The target was the KH type-2 domain of small ribosomal subunit protein uS3 from Anaplasma marginale.

Target sequence: LRSFVKKTFHHAAVSRVVIARKVDAVIINIHSARPGVIIGKKGTDIDRVKQKIAQMVNHDVELHIVEVK

Starting nanobody (VHH), numbered sequentially along the chain: QVQLVESGGGLVQAGGSLKVSCAASGRISSDWFMAWFRQAPGKEREFVSGIDASGIRLYADSVKGRFTISRDNTKNTVSLQMDSLKPEDTAVYYCAATSDYSDDVTEAEGYDYWGQGTQVTVSS

This is the structural model for those sequences.
């Protein structure tokens, strides 16, 4: 899972991916120095990526991006 | 015409919690990126957190784990739950919105609409 996320967003300077499991959801925390590249892309790819992660973990998924300076 | 109105600011002791909310009125699209900025005395506005239309959340490193942003598209509101508050979180908190996504969603210059701000004060 972690490697899939890093490969998918490699162009956004992702430094690490942290996974947190909550009762109702899996939280994927993506640390990026260029968060606008992740968000600034039209949501076509990001929505597909979120759906694919949800299938991989069999839970609802929240994507959180953390700006790294 | 779009208007952003913040509410929920106040005084709280360190370690406490507070929730600020932003109500958007007018013709705001569900496609917009909405964000919170804050400005402490003598400092520039700094990005705190943002959320896009699909629920993707962005946090400044300094607030991740303590602040939670959420969005209700049916009410056109964005909320910021602030837990484990510290005196350094003291600032005027501004709601902002933009329809023009750029690499600079963390920079204030990219935002088309701004609220008037709500004061958050954290005492020790």
């Amino acid at each position: 899972l972690r490697s899939f996320v890093k490969k998918t967003f490699h162009h956004a300077a992702v430094s690490r991916v942290v996974i947190a499991r909550k009762v109702d959801a899996v939280i994927i925390n993506i640390h990026s120095a260029r968060p606008g590249v992740i968000i600034g892309k039209k949501g076509t790819d990001i929505d597909r990526v979120k759906q694919k992660i949800a299938q991989m973990v069999n839970h609802d998924v929240e994507l959180h991006i953390v700006e790294v300076k | 015409q779009v208007q952003l109105v913040e509410s929920g600011g106040g005084l709280v002791q360190a370690g406490g919690s507070l929730k600020v909310s932003c109500a958007a009125s007018g013709r705001i699209s569900s496609d917009w990126f909405m964000a919170w900025f804050r400005q402490a005395p003598g400092k520039e506005r700094e990005f705190v957190s943002g959320i896009d239309a699909s629920g993707i959340r962005l946090y400044a490193d300094s607030v991740k784990g303590r602040f939670t942003i959420s969005r209700d598209n049916t009410k056109n509101t964005v909320s910021l739950q602030m837990d484990s508050l510290k005196p350094e979180d003291t600032a005027v908190y501004y709601c902002a919105a933009t329809s023009d996504y750029s690499d600079d969603v963390t920079e204030a210059e990219g935002y088309d609409y701004w609220g008037q701000g709500t004061q958050v004060t954290v005492s020790s």

All structures and binding outcomes described here were predicted by computation, not measured.

The first step, L58H+D103S+V105A+T106I, was expected to reduce affinity. In the starting nanobody, Leu58 of CDR2 lay against the target's Pro35, Ile39 and Ile65. In CDR3, Thr106 rested on target Glu67, while Asp103 and Val105 only grazed target Gly36. The variant could not be placed reliably on the target. A polar histidine may have suited the hydrophobic patch poorly, but its effect was not isolated. The starting design remained the parent sequence.

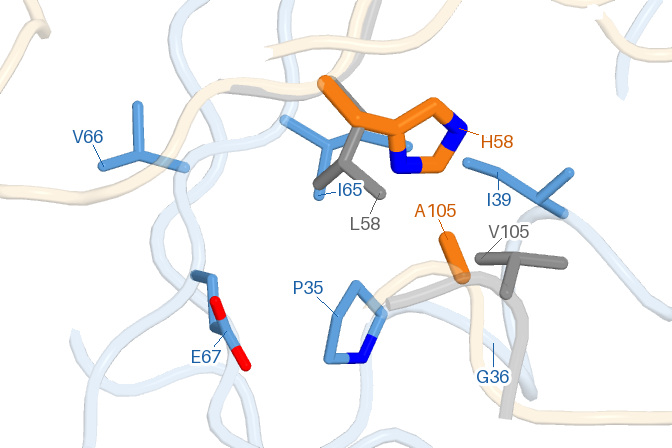
L58H and V105A, overlaid on the parent pose near target Pro35, Gly36, Ile39 and Ile65, with old side chains in gray, new ones in orange and target residues in blue. These views use one predicted model apiece and draw its polar contacts as dashes; a bond that most other predictions lack is treated as absent in the text.

With F33V+D103L, computed binding went down sharply. Phe33 in CDR1 had packed against target Ile39, whereas binder Asp103 had been at the fringe of the site. No dependable pose emerged, so it is only an inference that valine was too short to cover Ile39 as the aromatic ring had.

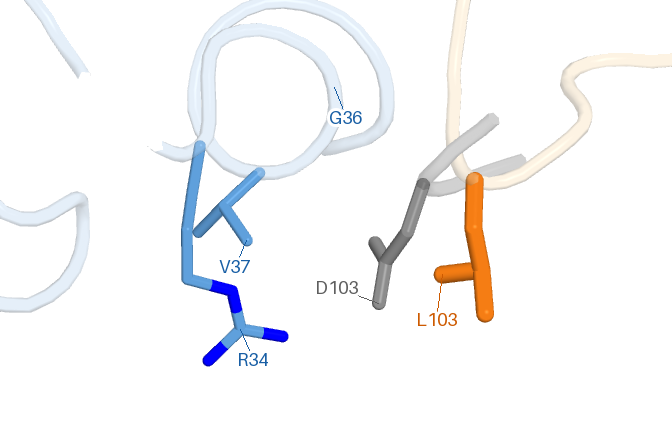
D103L, overlaid on the parent pose beside target Arg34, Gly36 and Val37.

R57T+D103E was expected to hurt. Arg57 in CDR2 had formed a salt bridge with target Glu62, leaned on target His64 and paired its backbone with those of target Leu63 and Ile65. Threonine is short and uncharged and cannot supply that salt bridge, a plausible cost, although the variant's contacts were uncertain.

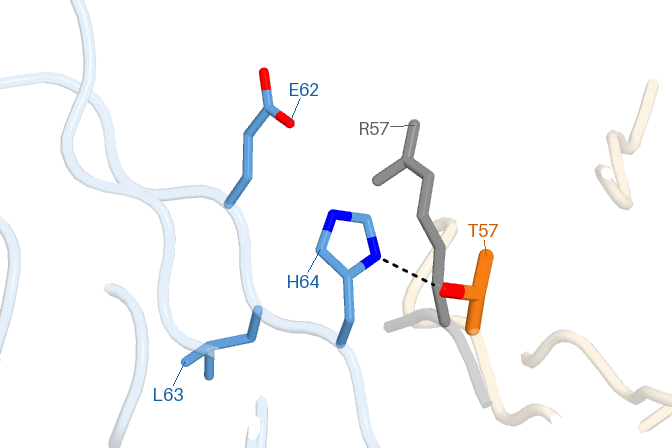
R57T with target Glu62, Leu63 and His64.

The next step, L58K+S102R, was expected to reduce affinity greatly. It put a charge where binder Leu58 had met the target's nonpolar Pro35, Ile39 and Ile65, and a bulky arginine where CDR3 Ser102 had brushed target Gly40. The binding mode was unresolved. Burying a lysine without a partner is costly, but either substitution could have been responsible.

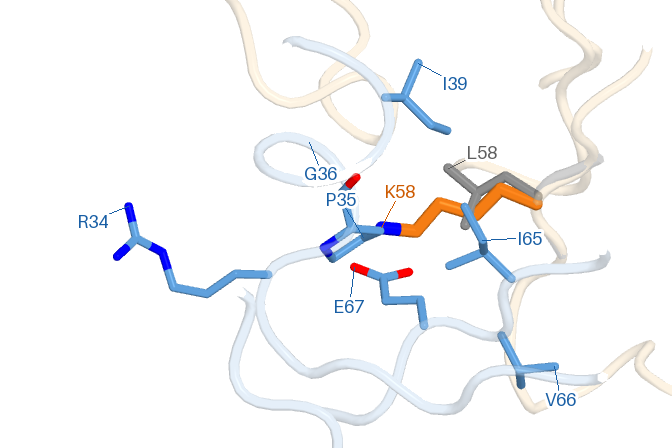
L58K, superimposed on the parent pose near target Pro35, Ile39 and Ile65.

Computed binding went down for G55I+R57V+Y59R+D103A, and no trustworthy complex was obtained. Along with the charge of binder Arg57, this step removed the ring of CDR2 Tyr59, a residue that had lain on target His64 and made backbone hydrogen bonds with target Ile65 and Glu67. Binder Gly55 and Asp103 had made only glancing contact. Several changes in one stretch of CDR2 may have disturbed its pairing with the target strand.

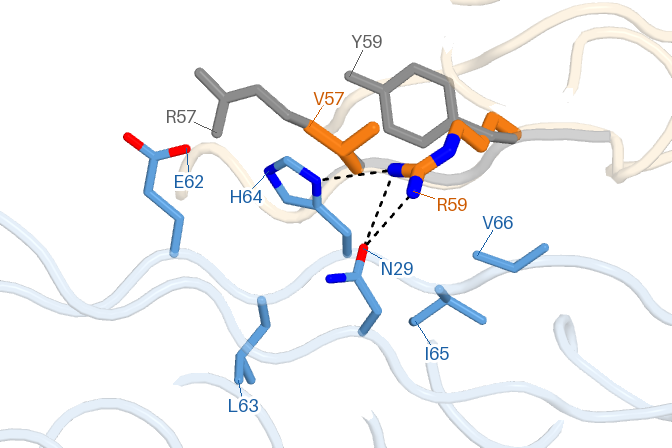
R57V and Y59R with target Asn29 and the strand from Glu62 to Val66.

I56V+R57T+L58D+T106V was expected to hurt badly. In CDR2 it shortened Ile56, which had nestled among target Ile46, Leu63 and Ile65, removed the partner of target Glu62, and put an acid at the hydrophobic Leu58 site. Binder Thr106, next to target Glu67, lost its hydroxyl. The aspartate was a likely liability, but without a reliable pose the blame could not be divided.

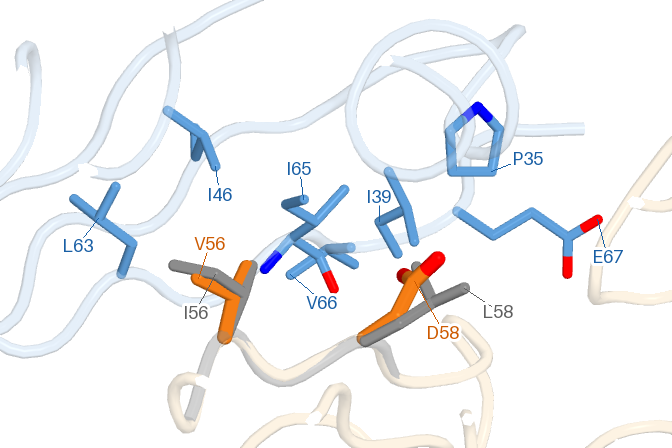
L58D and I56V, overlaid on the parent pose near target Pro35, Ile39, Ile46, Leu63 and Ile65.

D100E left computed binding about the same. Neither acid made a lasting contact with the target from this CDR3 position. Elsewhere, binder Tyr101 gained contact with target Lys41 and binder Tyr59 lost its packing on target His64, with no evident net effect. The substitution was not kept.

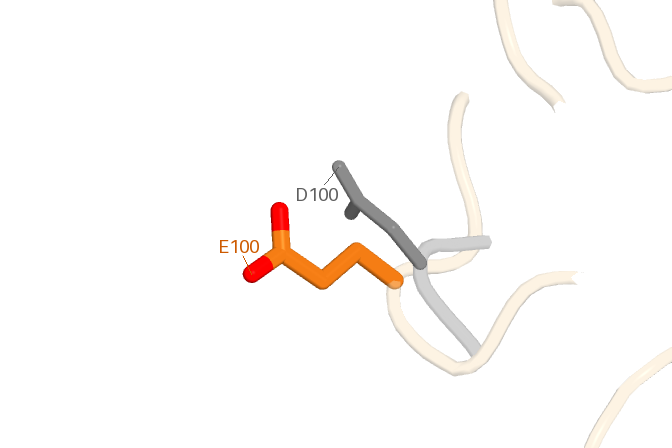
D100E, with no target residue near enough to be drawn.

For R57T+T106Q, computed binding went down steeply. The binder gave up the arginine that had reached target Glu62 and the threonine that had touched target Glu67, and its placement became uncertain. Every variant with R57T had fared poorly, which suggested that threonine was a poor fit there, although it was never tested alone.

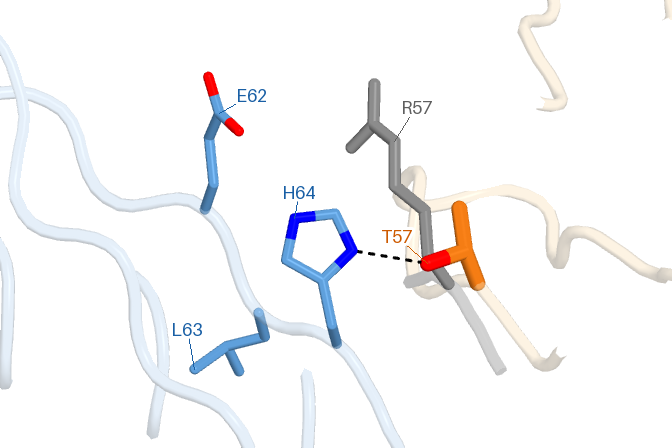
R57T beside target Glu62, Leu63 and His64.

F33Y+R57K+S102N+D103E was expected to reduce affinity. Lysine preserved the positive charge that had faced target Glu62, tyrosine added a hydroxyl to the ring that had met target Ile39, and the two CDR3 substitutions altered marginal contacts near target Gly40 and Gly36. These were mild changes, and there was no credible pose to explain the loss.

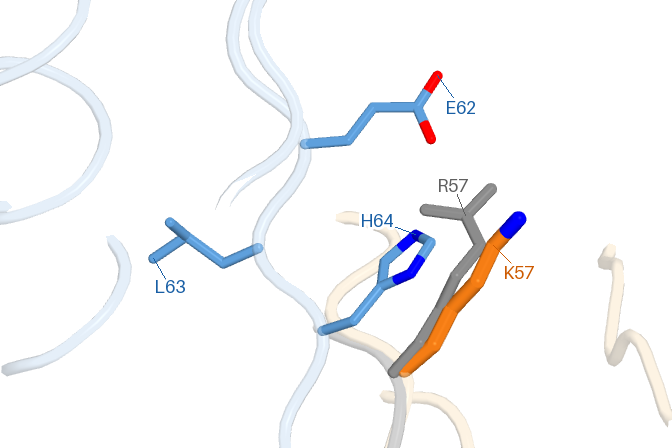
R57K with target Glu62, Leu63 and His64.

The pair R57L+T106G was expected to hurt. Leucine offered bulk but no charge for target Glu62, and glycine left no side chain to rest on target Glu67. Either loss could have mattered, as the variant's position on the target was unclear. The parent sequence was still the starting design.

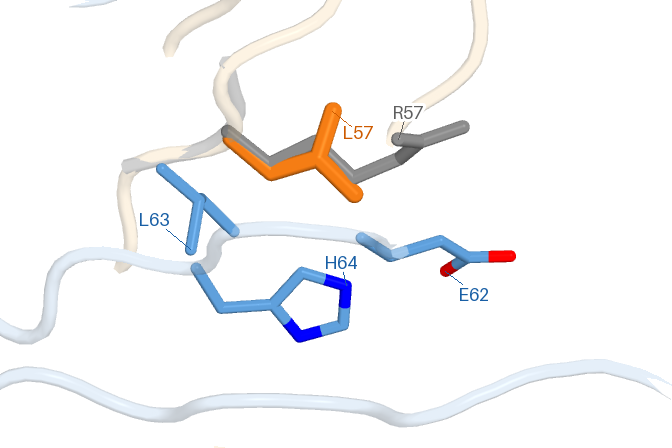
R57L with target Glu62, Leu63 and His64.

With D52K, computed binding went up by a large margin. Asp52 in CDR2 had made no stable contact, whereas Lys52 stretched across target Ile39 and Ile46 and formed a salt bridge with target Asp47. Lysine probably suited this site twice over, with a hydrocarbon stem for the isoleucines and a positive tip for the acid. Binder Ile56 also exchanged its contact with target Ile65 for Asp47 and Lys50, and binder Tyr101 reached target Lys41. This variant became the parent sequence.

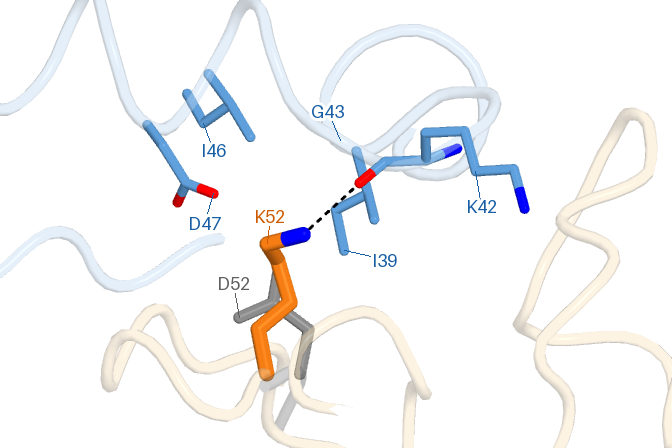
D52K with target Ile39, Lys42, Gly43, Ile46 and Asp47.

S54T was expected neither to help nor to hurt. Like serine, threonine at this CDR2 position hydrogen-bonded to target Asp47 and kept a backbone hydrogen bond with target Lys50. It added some packing against Asp47, to no apparent benefit, and the parent sequence kept Ser54.

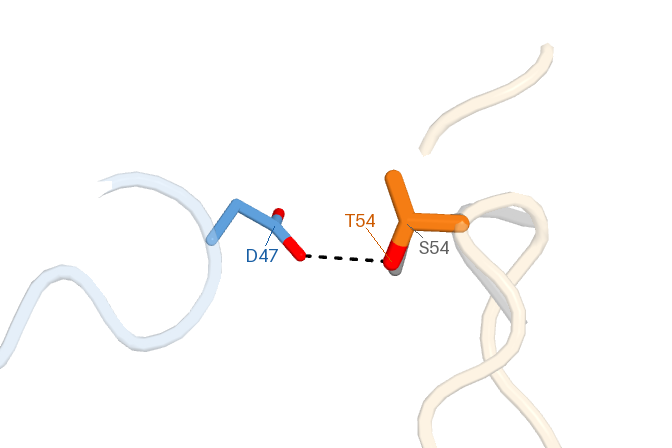
S54T beside target Asp47.

G55T+D100R was expected to enhance affinity. Gly55 in CDR2 had scarcely reached target Leu63, but Thr55 paired with its backbone, hydrogen-bonded to target Lys50 and packed against both Lys50 and Glu62. The binder's framework residues Asp61 and Lys64 gained hydrogen bonds to target Glu67, while binder Ser54 lost its hydrogen bonds and binder Lys52 left target Ile46. Arg100 in CDR3 had no persistent contact, so Thr55 was the likelier contributor, though an effect of the charge reversal could not be excluded. Both substitutions were carried forward.

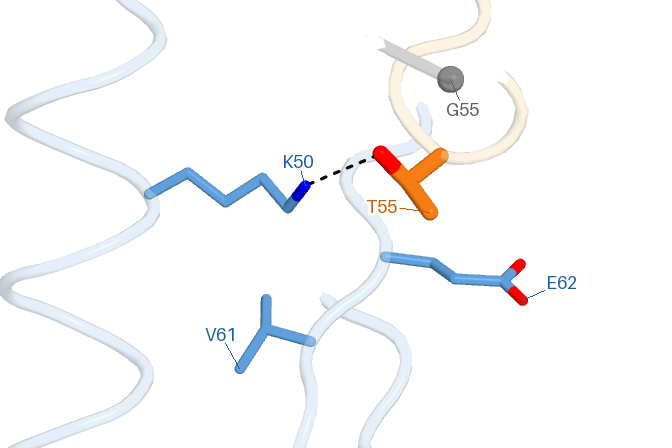
G55T with target Lys50, Val61 and Glu62.

After I56F+R57Q, computed binding went down sharply. Binder Ile56 had sat against target Ile46 and Lys50, while the larger phenylalanine met Ile39, Ile46 and Ile65. Binder Gln57 hydrogen-bonded to target His64 but lacked the salt bridge to Glu62 and the backbone bond to Leu63. Binder Thr55 also lost its hold on those two target residues. Part of the strand pairing had apparently come apart, whether through added bulk, lost charge or both.

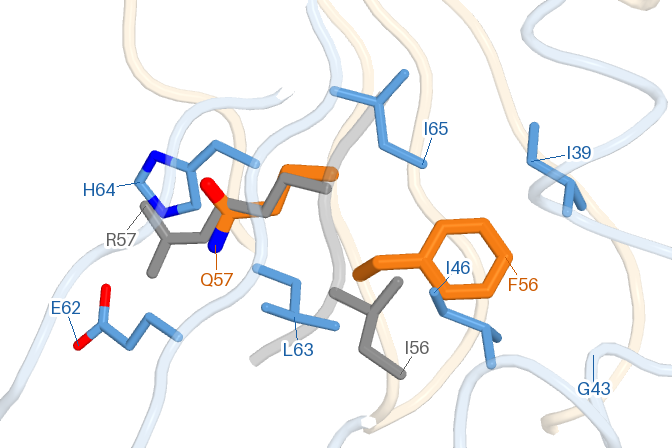
I56F and R57Q with target Ile39, Ile46 and the strand from Glu62 to Ile65.

D31T+T55L+R57P+D103E was expected to reduce affinity. Binder Leu55 retained none of the threonine's contacts. Binder Pro57 still engaged target His64 and Ile65 but lost Glu62 and Leu63, consistent with proline having neither a charge nor a backbone NH. Position 31 in CDR1 stayed out of contact, and binder Glu103 only skimmed target Gly36 where aspartate had by then been touching target Lys42. Renewed contacts from binder Lys52 and Ser54 did not compensate.

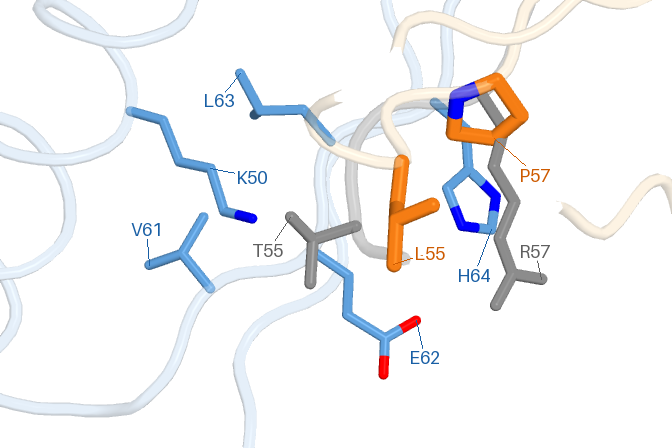
R57P and T55L with target Lys50 and the strand from Val61 to His64.

On its own, D104T was expected to hurt. Asp104 in CDR3 had lain against target Gly36 and Val37, and threonine made no consistent contact in its place. The framework also shifted, with binder Lys64 trading its bond to target Glu67 for one to Asn29. The result suggested that CDR3 contact with this helix was useful, and the parent sequence was left unchanged.

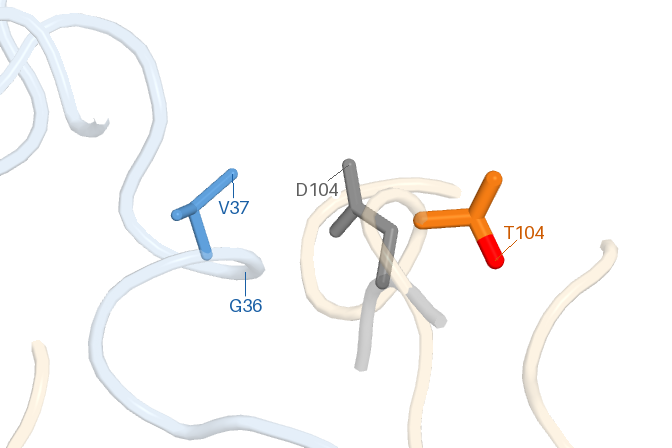
D104T with target Gly36 and Val37.

R57K+Y101I+D103E+E107R was expected to help. Binder Lys57 reproduced the arginine's contacts, including the salt bridge with target Glu62. In CDR3, Ile101 held on to target Ile39 but not Lys41, Glu103 moved from target Lys42 to Gly36 and Val37, and position 107 still had no regular partner. Binder Asp61 now paired backbones with target Glu67, and binder Lys64 bonded to target Asn29 in place of Glu67. No single substitution could be credited, and R57K and D103E had appeared together in an earlier, unfavorable step, so their context evidently mattered. All four were kept.

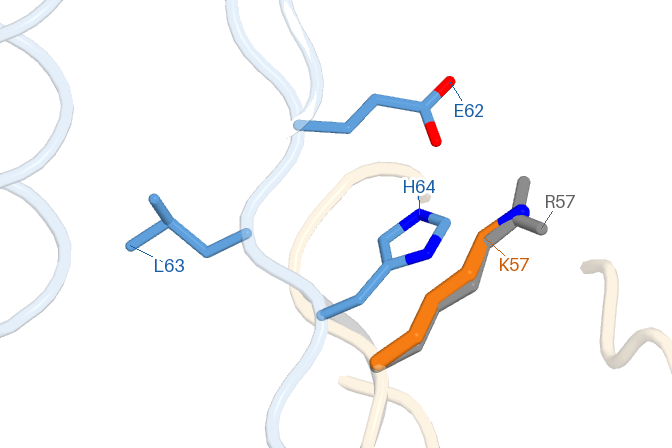
R57K next to target Glu62, Leu63 and His64.

The best design overall carried D52K+G55T+R57K+D100R+Y101I+D103E+E107R. Its computed binding was far above that of the starting nanobody, and its interface was predicted with confidence.

Final sequence: QVQLVESGGGLVQAGGSLKVSCAASGRISSDWFMAWFRQAPGKEREFVSGIKASTIKLYADSVKGRFTISRDNTKNTVSLQMDSLKPEDTAVYYCAATSRISEDVTRAEGYDYWGQGTQVTVSS

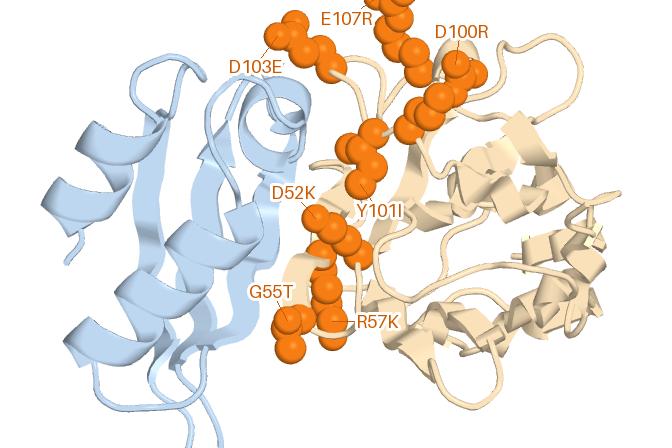
The whole final complex, with the target in pale blue, the binder in pale orange and side chains that differ from the start as orange spheres.

The predictions favored a binder that ran along the target strand from Glu62 to Glu67, held by backbone hydrogen bonds from binder positions 55, 57, 59 and 61, with framework Lys64 bonding to target Asn29 and His64. They also favored long, positive side chains opposite the target's acids: lysine at binder position 52 for Asp47, the only gain traced to one substitution, and arginine or lysine at 57 for Glu62. A small, polar threonine at 55 suited target Lys50. Nonpolar binder residues covered the hydrophobic surface, with Leu58 on target Pro35, Ile39 and Ile65, Ile56 on target Ile46, and Phe33 and Ile101 on target Ile39. In CDR3, Asp104 was worth keeping, as apparently was contact with target Gly36 and Val37.

The predictions disfavored threonine at binder position 104. They also went against variants with an uncharged residue at 57, a polar or charged one at 58, a bulky hydrophobic one at 55, phenylalanine at 56 or valine at 33, although these warnings came only from steps that combined several substitutions.